A nanobody against a DUF1492 domain-containing protein

Let's begin with a glutamate. It sits on a helical face of our target, a DUF1492 domain-containing protein from Eubacteriales, and although it is charged, the starting nanobody surrounds it with leucine, isoleucine and tyrosine.

Here is the target: MTDKELSQQAKDYFAQIRKTDRLIQRLKGTVATLRSGLTSQSYELKPDKVQSSGAKNPLESTMIKILDLERQITARIDELATMRNDTFSMIKNVPDLDQQNILIGRYIQLKEWDDIAAELSFSPKWVLKLHGKALLEFYKGNQEFFEKRLKATCEG

And here is the starting nanobody: DVQLVESGGGLVQAGGSLRVSCAASGRTFSLLAMGWFRQAPGKEREFVAAIIWSTGSTYYADSVKGRFTISRDSAKNTVYLQMNSLKPEDTAVYYCAAINRRRPPPSSLIDLVDYWGQGTQVTVSS

Folding the sequences together gives this model.
């Protein structure tokens, strides 16, 4: 495999961390919208004892939706915590400390590139260049893991 | 395999305050949420408040908003319901409830509850 292909394996591994975080944020946003609707719905539903069909009140039906979303959020938070613990251990196998700090900032602390650059006193351009090198060294430092992952994908 | 033990109920005058608590034991890592329902004599059990275990988000029935506060102590696996400005209409048996995070939700809140406590009586005199 070429260095570009090895780096892509590391990039795909890290992408799942950020995708999981994005999904958590989107689900939290949906919960926030539904919670706002509970407040508006209580006010808009004047004290009238008549409710039509299905769910006996709008609070109950909305609460069930929220609880299902909260279950999904909880599952994704647990998944993210496991991935971050495993990933933090694997980042330690990268020999260069600047590269480690970039990977930690991006994938453990979930920071944006400009914030990482400011914290490390690097230019944003230099951070991105070091990140490219860090992906390759991450694969090389964890080669047995990535080889097992490739075998599981081909057989599965 | 979660056990819930309530405490803190009692008699209080209208306008007074009371705090009930519920300690969870057993397989508490599986919990999604804990909360409180209440049942007045001759009435159906009704939702009061809930807290999501992982996020701390809270939810209240309209009848108690602004007067009741649900909170948790994760280290003790305990939830609390602080009840202020109590009214005679708040008189009920208060049940601790817990929801397993792995179970798909059913069509009603009361059917959603996986674990119930024994209940604690709260009586508000006029």
């Amino acid at each position: 495999m070429t260095d570009k292909e090895l780096s892509q394996q590391a990039k795909d591994y890290f992408a799942q961390i950020r995708k999981t975080d994005r999904l958590i944020q989107r689900l939290k946003g949906t919960v926030a919208t539904l919670r706002s609707g509970l407040t508006s719905q209580s006010y808009e539903l004047k004290p009238d004892k008549v409710q039509s069909s299905g769910a006996k009140n709008p609070l109950e039906s909305t609460m069930i939706k929220i609880l299902d979303l909260e279950r999904q959020i909880t599952a994704r938070i647990d998944e993210l915590a496991t991935m971050r613990n495993d990933t933090f251990s694997m980042i330690k196998n990268v020999p260069d400390l600047d590269q480690q700090n970039i990977l930690i900032g991006r994938y453990i602390q979930l920071k944006e590139w400009d914030d990482i650059a400011a914290e490390l006193s690097f230019s944003p351009k230099w951070v991105l260049k070091l990140h490219g090198k860090a992906l390759l060294e991450f694969y090389k430092g964890n080669q047995e893991f990535f080889e097992k992952r490739l075998k599981a994908t081909c057989e599965g | 395999d979660v056990q819930l033990v309530e405490s803190g109920g009692g008699l209080v005058q209208a306008g007074g305050s009371l705090r009930v608590s519920c300690a969870a034991s057993g397989r508490t890592f599986s919990l999604l949420a804990m909360g409180w329902f209440r049942q007045a004599p001759g009435k159906e059990r009704e939702f009061v408040a809930a807290i999501i275990w992982s996020t701390g988000s809270t939810y209240y029935a309209d009848s108690v908003k602004g007067r009741f506060t649900i909170s948790r102590d994760s280290a003790k696996n305990t939830v609390y319901l602080q009840m202020n400005s109590l009214k005679p209409e708040d008189t009920a048996v208060y049940y601790c409830a817990a929801i397993n995070r792995r179970r798909p939700p059913p069509s009603s809140l009361i059917d959603l509850v996986d674990y119930w406590g024994q209940g604690t009586q709260v009586t508000v005199s006029s």

All the structures and outcomes we discuss come from comparing computed models, and none is measured. Numbering is sequential along each chain and follows no antibody scheme. Each design makes a substitution in the best binder so far, which I call the reference.

We start with S108A in CDR3, where the serine only grazes the target's Glu60 and Ile64. Given this substitution, the nanobody is expected to bind no differently. Alanine grazes the same residues, so the hydroxyl seems dispensable. The reference stands.

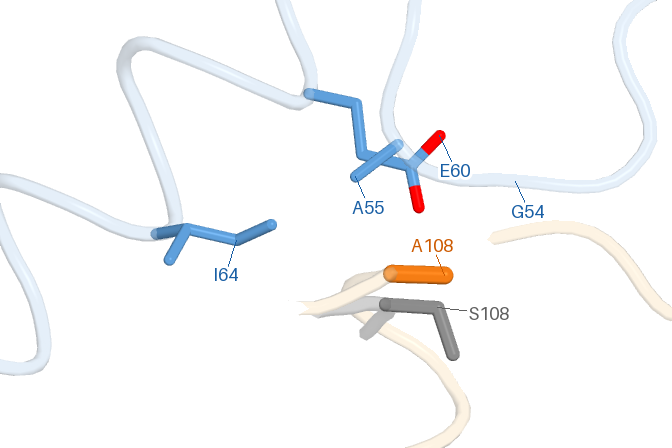
S108A near the target's Glu60 and Ile64, with the old side chain gray, the new one orange and target residues blue. In every panel, a dashed line is a polar contact in that particular model; the discussion ignores those that don't recur across predictions.

Next is T58I in CDR2, where the threonine's backbone hydrogen-bonds to the target's Arg35. This design is predicted to engage about as tightly as the reference, so we keep threonine. The bond survives, as a backbone interaction can when a side chain changes. The binder's Thr55 and Ser57 gain hydrogen bonds to target Glu70, without evident benefit.

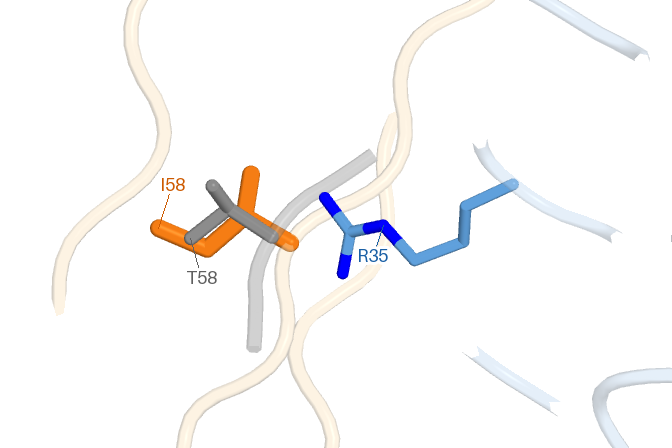
T58I beside the target's Arg35.

Y59I replaces a CDR2 tyrosine that lies against the target's Arg35, Met63 and Ile66 and hydrogen-bonds to Glu70. Of the two, the better predicted binder is the reference. The variant cannot be placed confidently on the target. Presumably isoleucine lacks the ring's breadth and reach, and it has no hydroxyl to offer.

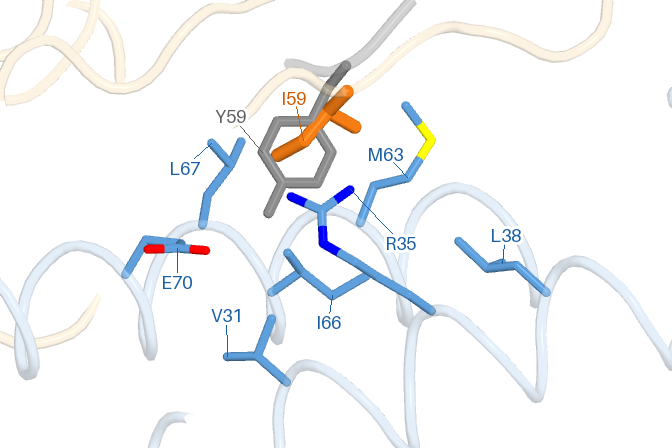
Y59I among target residues including Arg35, Met63, Ile66 and Glu70.

Also in CDR2, I52Q changes an isoleucine resting against the target's Glu70. Here, predicted binding suffers, and no reliable arrangement emerges. A polar group might seem a natural neighbour for glutamate, but the isoleucine probably supplies compact, nonpolar packing that glutamine cannot.

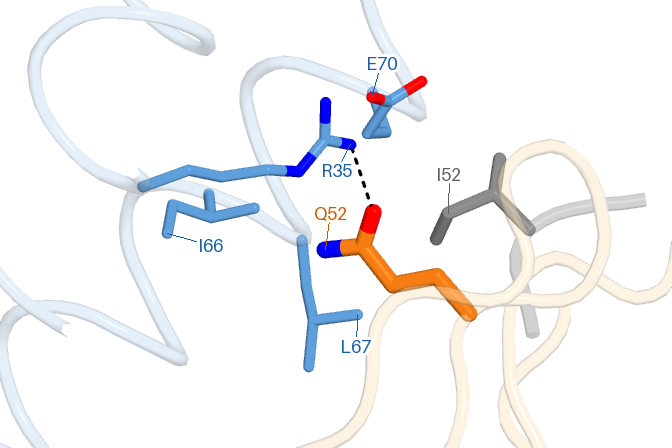
I52Q with the target's Arg35, Ile66, Leu67 and Glu70.

Now take L112T in CDR3, where the leucine just brushes the target's Leu67. With this substitution, the nanobody is predicted to bind better. Threonine itself makes equally little contact, but the binder's Leu32 and Ile99 now meet target Leu67, and its Pro105 meets target Ile64. The smaller residue may let the surrounding loops settle onto this hydrophobic patch. This design becomes the reference.

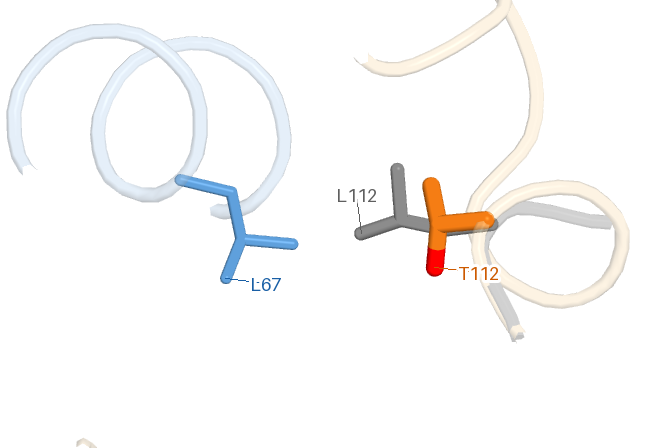
L112T beside the target's Leu67.

In CDR1, L32R replaces the leucine lying against the target's Leu67, Glu70 and Arg71. This design is predicted to engage far less tightly than the reference. Its position on the target is uncertain, but arginine plausibly disrupts the packing and brings a positive charge too near Arg71.

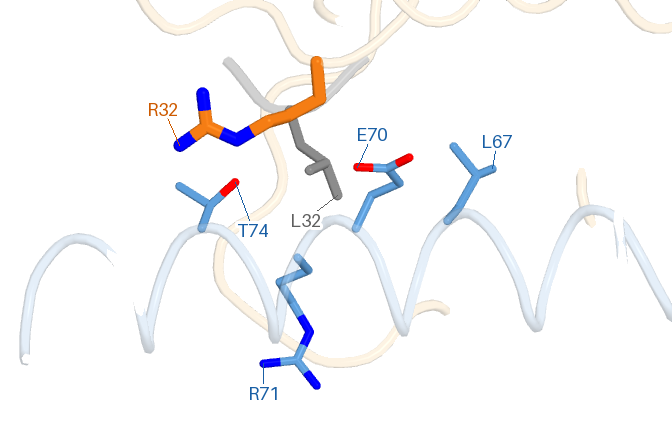
L32R with the target's Leu67, Glu70, Arg71 and Thr74.

P105A removes a CDR3 proline that contacts the target's Ile64 and Asp68. Between variant and reference, neither is the clearly better predicted binder. Alanine keeps only a glancing contact with Ile64, suggesting that the proline's packing contributes little. The reference is unchanged.

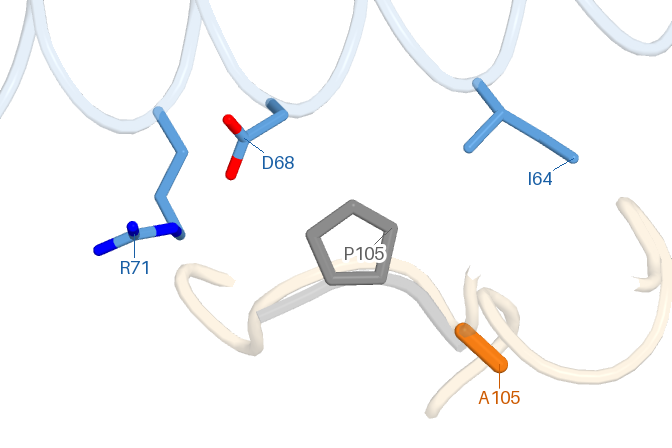
P105A with the target's Ile64, Asp68 and Arg71.

L32A returns us to the leucine against the target's Leu67, Glu70 and Arg71. Predicted binding suffers greatly, and there is no dependable complex to inspect. Alanine adds neither charge nor bulk, so the simplest explanation for both substitutions here is the loss of leucine's nonpolar fit.

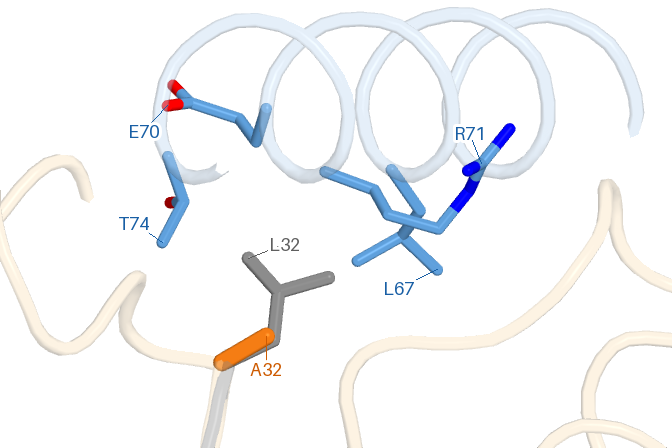
L32A laid onto the reference's pose, with the target's Leu67, Glu70, Arg71 and Thr74.

With P105L, we revisit the proline touching the target's Ile64 and Asp68. Given leucine here, the nanobody is expected to bind worse. The new side chain meets target Leu67 and Asp68, and the binder's Tyr59 recovers a hydrogen bond to Glu70 that the reference lacks. However, binder residues Leu32, Phe47 and Tyr59 lose contact with target Leu67, Leu59 and Leu38, respectively. Since alanine is tolerated, the extra bulk may be shifting the wider interface.

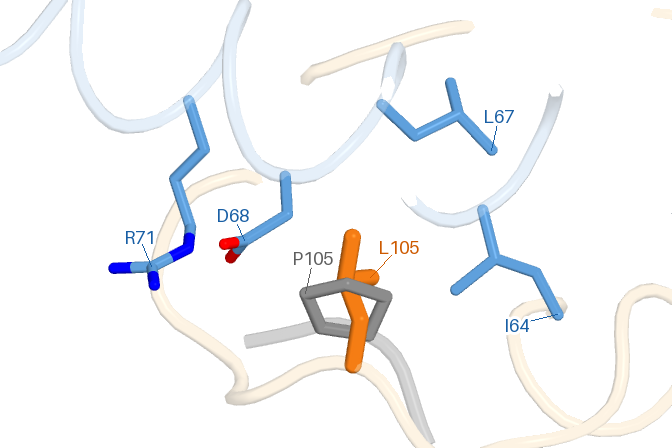
P105L with the target's Ile64, Leu67, Asp68 and Arg71.

S108Y puts an aromatic ring in place of the serine skimming the target's Glu60 and Ile64. This design is expected to engage about as tightly as the reference, which we retain. Tyrosine reaches target Gly54, Ala55 and Lys56. The binder's Leu109 gains contact with target Ile64, while its Pro104 loses target Arg71, so the changes may cancel.

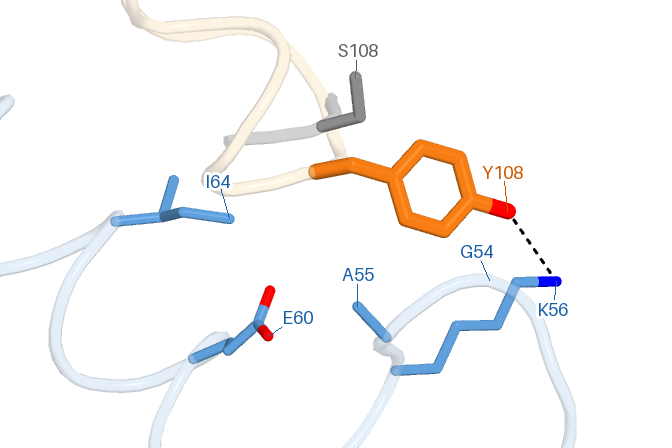
S108Y with the target's Gly54, Ala55, Lys56, Glu60 and Ile64.

R103I changes a CDR3 arginine that scarcely reaches the target's Arg71. Of the two, the reference is the better predicted binder. Isoleucine makes the same marginal contact, so the contacts do not explain the result.

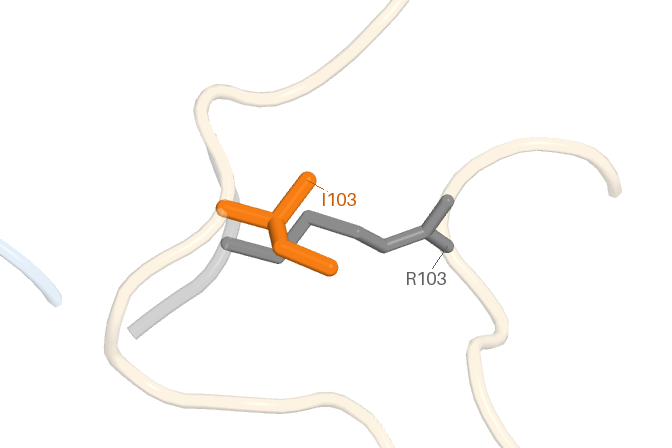
R103I, with no target residue close enough to be drawn.

Consider L109R. This CDR3 leucine sits against the target's Glu60 and Met63, and its backbone hydrogen-bonds to Glu60. Modelled binding suffers badly, and the variant has no trustworthy placement. Arginine could in principle pair with the glutamate, but the position seems to need nonpolar packing against methionine, which may also hold the backbone bond in place.

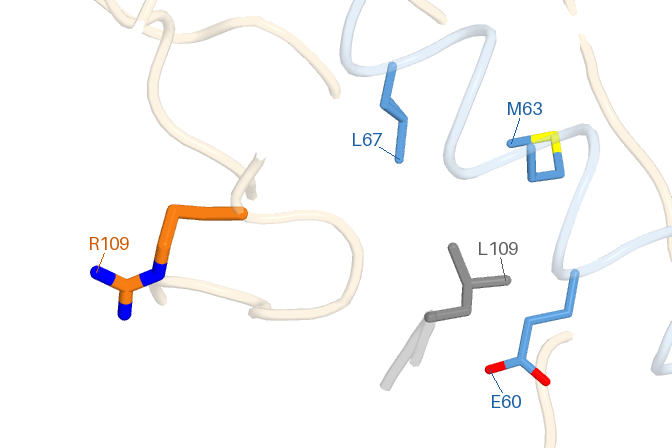
L109R laid onto the reference's pose, with the target's Glu60, Met63 and Leu67.

S108F again replaces the serine lightly touching the target's Glu60 and Ile64. With phenylalanine, the nanobody is predicted to bind worse. The ring contacts target Gly54 and Lys56, while the binder's framework residue Phe47 loses target Leu59. Alanine and tyrosine are both tolerated, so perhaps a large ring suits this edge only when it has a polar tip.

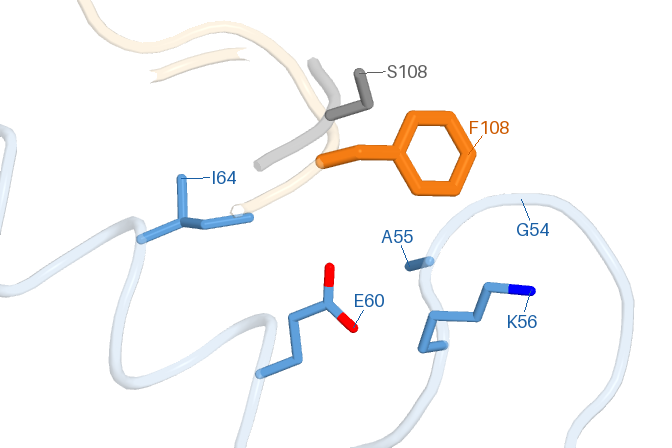
S108F with the target's Gly54, Ala55, Lys56, Glu60 and Ile64.

Back in CDR2, S57D replaces a serine that, in the current reference, only brushes the target's Arg35. This design is predicted to engage more tightly. Aspartate lies against Arg35 and forms a salt bridge with it, an attraction that apparently outweighs the nearby negative charge of target Glu70. The reference now carries L112T and S57D.

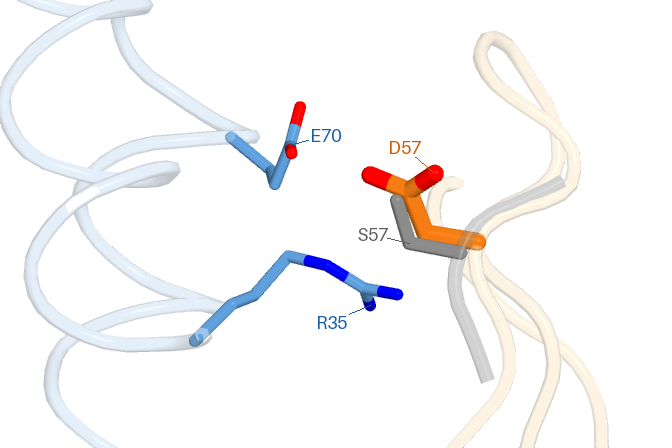
S57D with the target's Arg35 and Glu70.

In the same loop, S54R changes a serine now in faint contact with the target's Glu70. Of the two, the better predicted binder is the variant, and we keep it. Arginine forms a salt bridge with Glu70 and lies along target Lys28 and Ile73, despite the lysine's like charge. The binder's Asp57 is no longer close to Glu70, and its Arg103 gains a backbone hydrogen bond with target Arg71. Better charge pairing around the glutamate is a plausible reason for the gain.

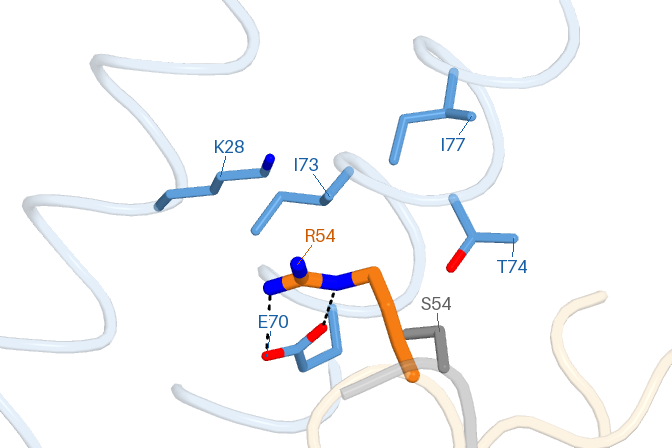
S54R with target residues including Lys28, Glu70 and Ile73.

The best design overall therefore combines L112T, S57D and S54R. It is predicted to bind far better than the starting nanobody, with moderate confidence in the modelled interface.

Here is its sequence: DVQLVESGGGLVQAGGSLRVSCAASGRTFSLLAMGWFRQAPGKEREFVAAIIWRTGDTYYADSVKGRFTISRDSAKNTVYLQMNSLKPEDTAVYYCAAINRRRPPPSSLIDTVDYWGQGTQVTVSS

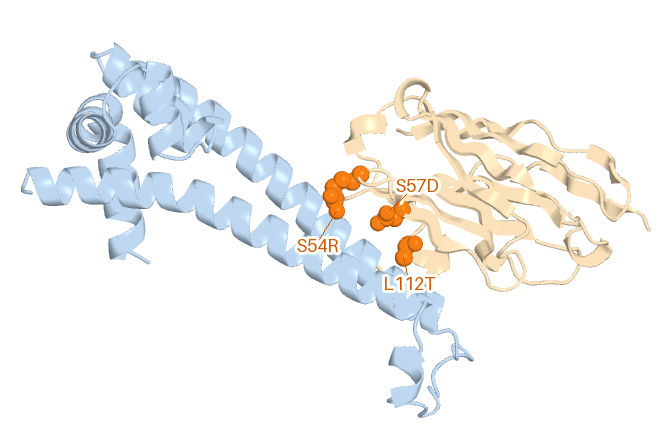
The final complex, with the target pale blue, the binder pale orange and the side chains that differ from the start as orange spheres.

So what does this target want? The predictions favor nonpolar packing along its helix from Glu60 to Arg71, carried by the binder's leucines at 32 and 109, isoleucine at 52 and tyrosine at 59. They favor the smaller threonine over leucine at 112, near target Leu67. They also favor complementary charges in CDR2, with arginine at 54 facing target Glu70 and aspartate at 57 facing target Arg35, although the latter pair shows only packing in the final model.

They argue against arginine at binder positions 32 and 109, shrinking Leu32, making Ile52 polar, removing the ring of Tyr59, or exchanging Arg103 for isoleucine. Positions 58, 105 and 108 allow some change, but the predictions disfavor leucine at 105 and phenylalanine at 108, where a new local contact comes with lost packing elsewhere.